Designing a minibinder against a barstar family protein

The target is a barstar family protein from Variovorax paradoxus.

Target sequence: MQANKMNMSEGVLIARKDDIQEVCEEKAKRGWKVFDMPSGISNKLEFFDAVRAVLPLDPPLHTDGENWDALNDSLWAGLHSLRIPGSIIVWRESDSLKNDFSSDFENALGVFNSIANTISDPKYGGGFSSHLIVFLVEN

Starting binder sequence: MSILEKILEKILNAVEQRGYPPDVSDEVRALHRELSKEYEEGKITAQDVADRLLEKVRKSGPPSDPELLGNVKARIDEAIKESQ

All structures here are computer models, and all binding effects are predicted from them rather than measured.

1. The binder's Glu67 rests against target His80 and forms a salt bridge with Arg83, while its Ala74 sits on target Thr118 and Tyr124. Should we worry that E67Q/A74M might wreck binding? Result: Yes, binding is predicted to worsen, and the starting design remains the current lead. No reliable bound structure emerges. The lost charge or the added bulk could be responsible.

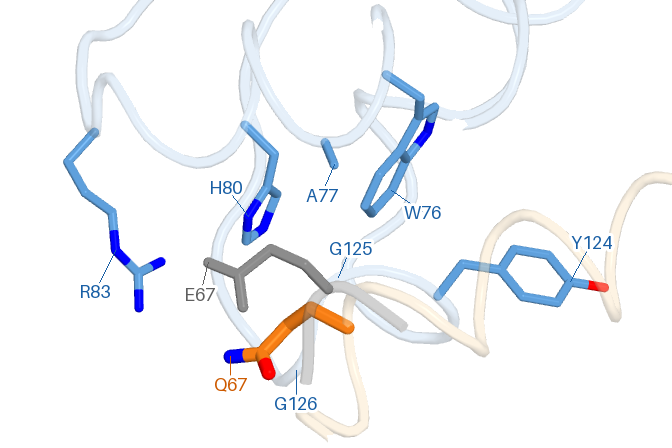
E67Q near target His80 and Arg83, with the old side chain gray, the new one orange and target residues blue. Throughout, dashed lines are the polar contacts of just the one model drawn; the text goes by what most predictions agree on, which may be fewer bonds.

2. Along the same helix as Glu67, helix 4, binder Asn71 hydrogen-bonds to target Asp73 and touches Trp76, while binder Lys73 grazes target Lys123 and Tyr124. Could E67R/N71L/K73E give a tighter hold? Result: No, a looser hold is predicted, and the current lead stays. The model cannot place this binder with confidence. Arginine may repel target Arg83, but the three mutations cannot be judged separately.

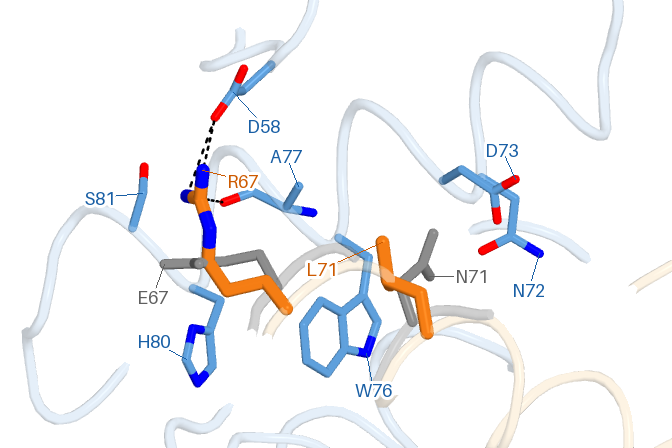
E67R/N71L with target Asp73, Trp76 and His80.

3. Binder Arg75 lies against target Asn72 and Asp69, making a salt bridge and a backbone hydrogen bond with the latter. Is R75Y affinity-enhancing, affinity-reducing or neutral? Result: Affinity-reducing by prediction, so it is dropped. There is no trustworthy pose to inspect, but a bulky aromatic ring plausibly fits this polar patch poorly.

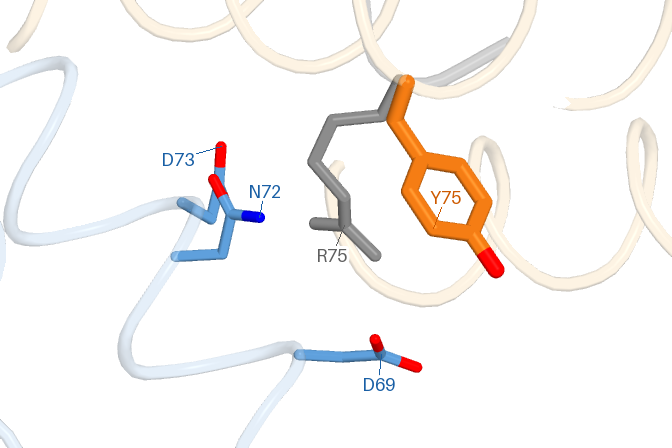
R75Y laid onto the earlier pose, beside target Asp69, Asn72 and Asp73.

4. On helix 1, binder Gln17 touches target Pro59 and hydrogen-bonds to Ser74. Is there reason to fear that Q17L will harm binding? Result: No, it is predicted to enhance binding, and this design becomes the current lead. Leu17 sits against target Pro59 and Asp73. Binder Asn13 gains a hydrogen bond to target Asn67, while binder Arg75 stops packing against target Asp69. A nonpolar side chain probably suits the proline ring better than an amide does.

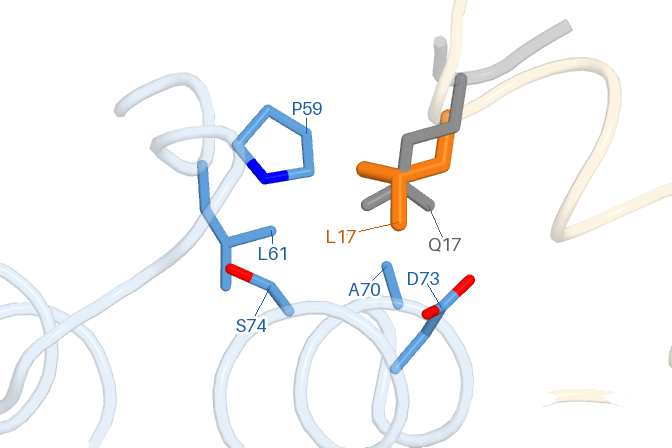
Q17L among target Pro59, Asp73 and Ser74.

5. Binder Pro66 makes no lasting target contact, and binder Arg75 now touches target Asn72 and pairs with Asp73. Could P66L/R75S strengthen the grip? Result: No, the predicted grip is far looser, and neither mutation is kept. No dependable complex is found. Serine may be too short to reach arginine's partners, or losing proline may alter the start of helix 4.

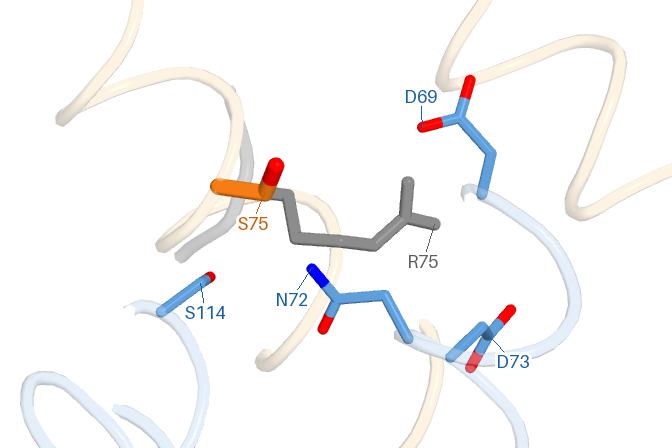
R75S laid onto the earlier pose, near target Asn72 and Asp73.

6. Binder Asn71 still hydrogen-bonds to target Asp73 and leans on Trp76. How would you classify N71G: enhancing, reducing or neutral for affinity? Result: Strongly enhancing in the prediction, so it joins Q17L in the current lead. Gly71 only brushes target Trp76, but binder Val72 now meets target Asp73 and binder Leu17 reaches target Ser74. Binder Arg75 loses its salt bridge. Removing the side chain may let both helices settle more snugly, outweighing the lost polar bonds.

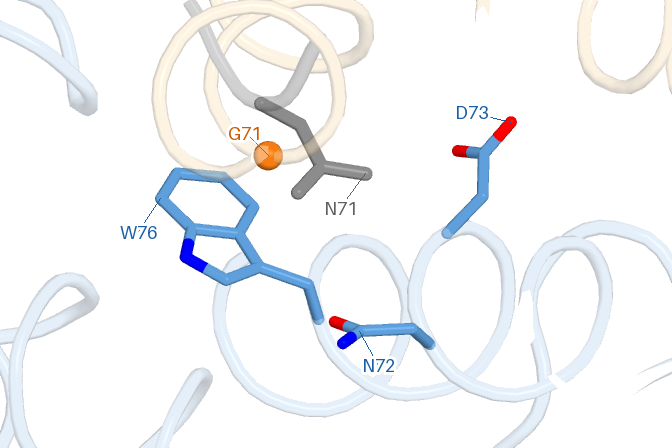
N71G facing target Asn72, Asp73 and Trp76.

7. Binder Leu17 now nestles among target Pro59, Ala70, Asp73 and Ser74. Should we worry about L17I? Result: No, predicted binding is about the same, and the current lead keeps leucine. Ile17 retains these contacts except Ser74. Binder Asp77 gains a salt bridge to target Lys123, while binder Asn13 and Arg18 lose hydrogen bonds. The site seems to accept either similarly sized aliphatic side chain.

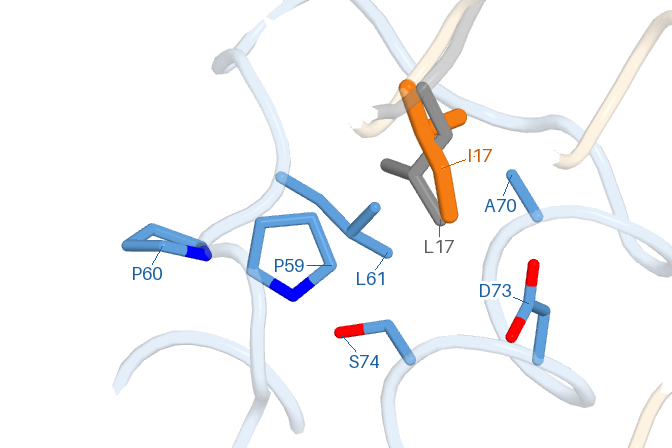
L17I with target Pro59, Ala70, Asp73 and Ser74.

8. Binder Arg18 hydrogen-bonds to the backbone of target Asp58, touches Pro59 and forms a salt bridge with Asp73, which binder Val72 also contacts. Could R18E/V72R tighten the hold? Result: No, a much looser hold is predicted, and the pair is discarded. The bound arrangement is uncertain. Glutamate would likely be repelled by the two aspartates, and arginine may crowd the space valine filled.

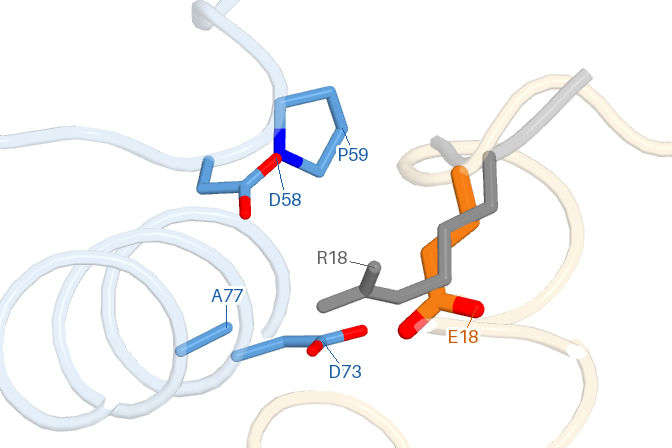
R18E laid onto the earlier pose, near target Asp58, Pro59 and Asp73.

9. Binder Val72 rests on target Asp73, and binder Ala74 on target Thr118 and Tyr124. Does V72R/A74M enhance affinity, reduce it or leave it alone? Result: It sharply reduces predicted affinity, so the current lead stands. No convincing pose appears. Both mutations enlarge small interface residues, which suggests crowding, though neither is tested alone.

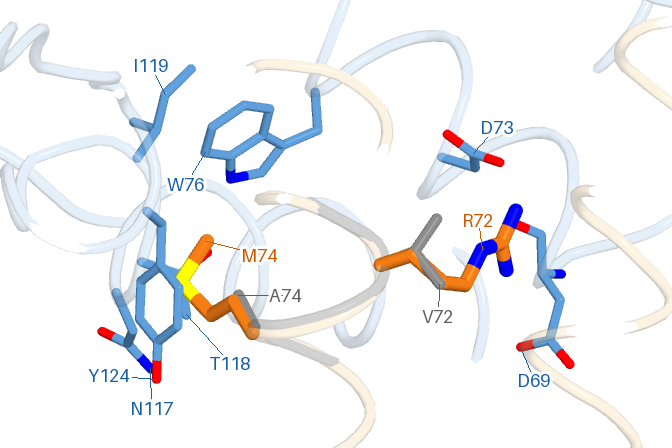
V72R/A74M laid onto the earlier pose, with target Asp73, Thr118 and Tyr124.

10. Binder Arg75 now just lies against target Asn72, while binder Glu78 hydrogen-bonds to target Ser114 and touches Thr118. Might R75N/E78Q wreck binding? Result: No, binding is predicted to improve, and both mutations enter the current lead. Asn75 keeps the Asn72 contact and hydrogen-bonds to target Asp69, whereas Gln78 only skims target Ser114, Asn117 and Thr118. With arginine's salt bridge already gone, a compact amide may serve better, but either mutation could account for the gain.

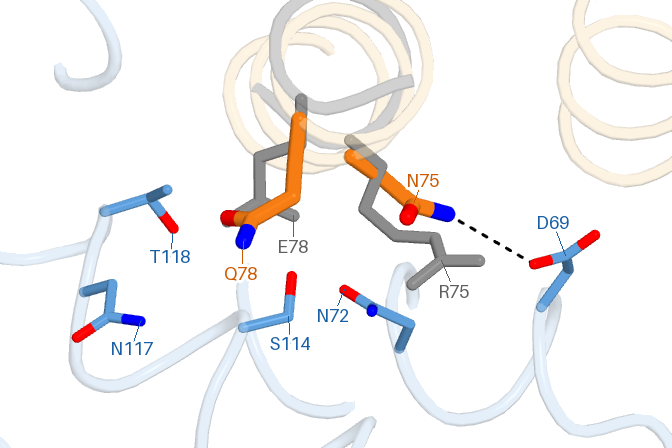
R75N/E78Q beside target Asp69, Asn72, Ser114 and Thr118.

11. Binder Lys10 forms a salt bridge with target Asp69. Could K10G give a firmer hold? Result: No, the predicted hold is far weaker, so lysine stays. The model finds no reliable placement. Glycine removes the charge partner for Asp69 and may also destabilize helix 1, so its benefit at binder position 71 looks specific to that site.

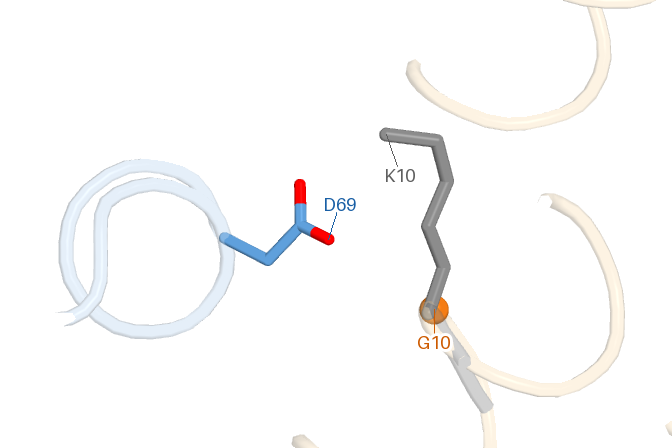
K10G laid onto the earlier pose, opposite target Asp69.

12. Binder Leu17 contacts target Pro59, Ala70, Asp73 and Ser74, and binder Val72 also touches Asp73. Is L17Q/V72R affinity-enhancing, affinity-reducing or neutral? Result: Strongly affinity-reducing in the model, and it is set aside. Gln17 keeps only Ala70. Arg72 forms a salt bridge with target Asp73, and binder Lys10, Asn13 and Asn75 add contacts. These gains apparently cannot replace the nonpolar packing, although the blame cannot be divided between the mutations.

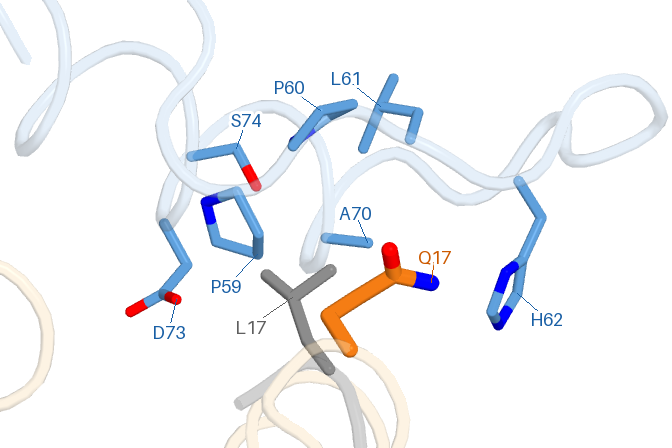
L17Q among target Pro59, Ala70, Asp73 and Ser74.

13. Binder Ser83, near the end of helix 4, has no persistent contact with the target. Should S83N concern us? Result: No, it is predicted to leave binding much as it was, and the current lead is unchanged. Asn83 finds no steady partner either, presumably because it lies outside the interface.

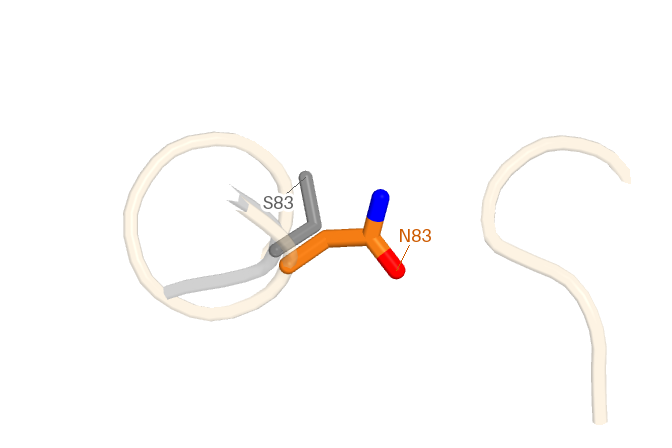
S83N, with no target residue near enough to draw.

14. Return to binder Leu17, seated among target Pro59, Ala70, Asp73 and Ser74. Could L17Y give a tighter hold? Result: No, the computed hold is far looser, and leucine stays. Tyr17 touches target His62 and Ala70 but leaves the other three partners. The ring is probably too large for leucine's niche.

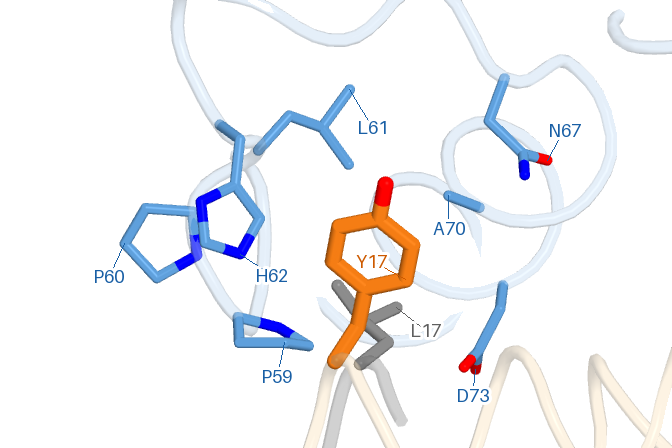
L17Y with target Pro59, His62, Ala70 and Asp73.

15. Binder Lys10 pairs with target Asp69, and binder Leu17 fills the niche by target Pro59. Binder Glu67 pairs with target Arg83, hydrogen-bonds to His80 and touches Gly125. Would you call K10E/L17N/E67K enhancing, reducing or neutral? Result: It greatly reduces predicted affinity and is not kept. With no credible pose, we can only infer the cause: two salt bridges give way to like charges, and a nonpolar contact turns polar.

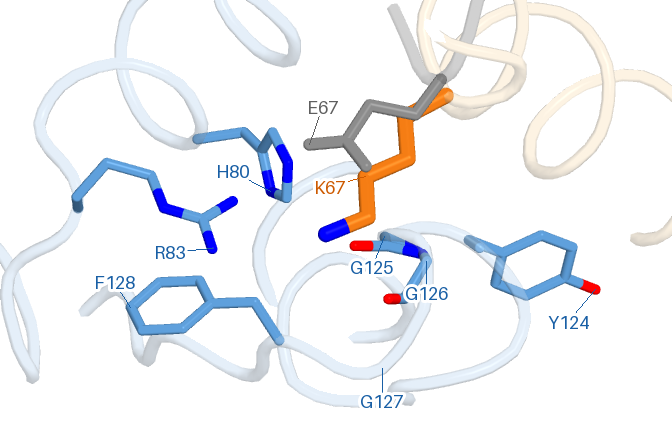
E67K laid onto the earlier pose, near target His80, Arg83 and Gly125.

16. Binder Leu68 rests on target Ala77, binder Gly70 grazes target Trp76 and Tyr124, and binder Ala79 has no regular target partner. Should we worry that L68K/G70N/A79H might spoil binding? Result: No, it is predicted to enhance binding and becomes the current lead. Lys68 forms a salt bridge with target Asp58. Asn70 lies against target Trp76 and Tyr124 and hydrogen-bonds to the latter's backbone, while His79 makes no steady contact. Binder Asn75 switches its hydrogen bond from target Asp69 to Ser114, binder Gln78 settles on target Thr118, and binder Glu67 loses its hydrogen bond to target His80. Lys68 and Asn70 are plausible contributors, but no variant separates the three mutations.

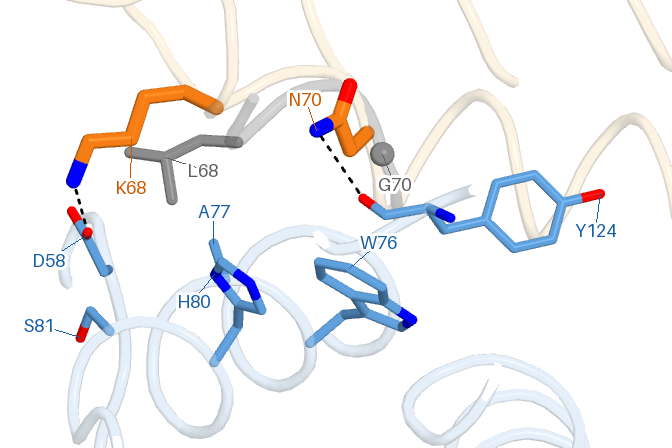
L68K/G70N with target Asp58, Trp76, Ala77 and Tyr124.

The best design overall is design 16, which carries Q17L/L68K/G70N/N71G/R75N/E78Q/A79H and is predicted to bind far better than the start, with a confidently modelled interface.

Final binder sequence: MSILEKILEKILNAVELRGYPPDVSDEVRALHRELSKEYEEGKITAQDVADRLLEKVRKSGPPSDPEKLNGVKANIDQHIKESQ

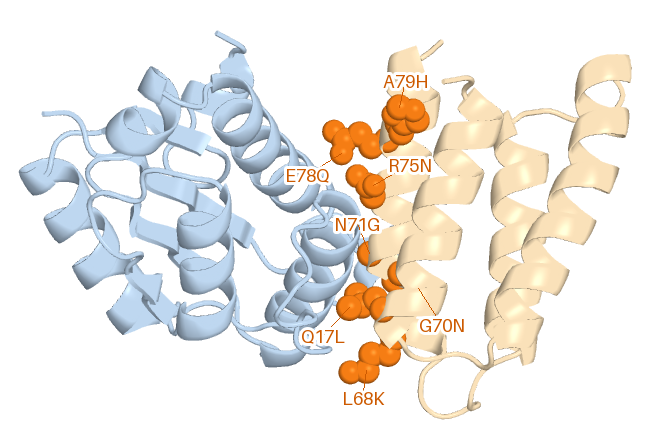
The final complex, with the target pale blue, the binder pale orange and side chains that differ from the start as orange spheres.

So what does this target want? On binder helix 1, the predictions favor leucine or isoleucine at position 17, against target Pro59, Ala70 and Asp73. Around it, binder Lys10 and Arg18 supply positive charge to target Asp69 and Asp73, and binder Asn13 hydrogen-bonds to target Asn67 and Asp69.

On helix 4, they favor glycine at 71. Less directly, from combined mutations, they favor small nonpolar residues at 72 and 74, an acid at 67 for target Arg83, a base at 68 for target Asp58, and amides at 70, 75 and 78 toward target Trp76, Tyr124 and Ser114. Binder Lys73 and Asp77 add contacts with target Tyr124.

The predictions argue against tyrosine at binder positions 17 or 75, polar amides at 17 and glycine at 10. Charge reversals at 10, 18 or 67 and bulky residues at 72 or 74 also look best avoided, though they appear only alongside other mutations.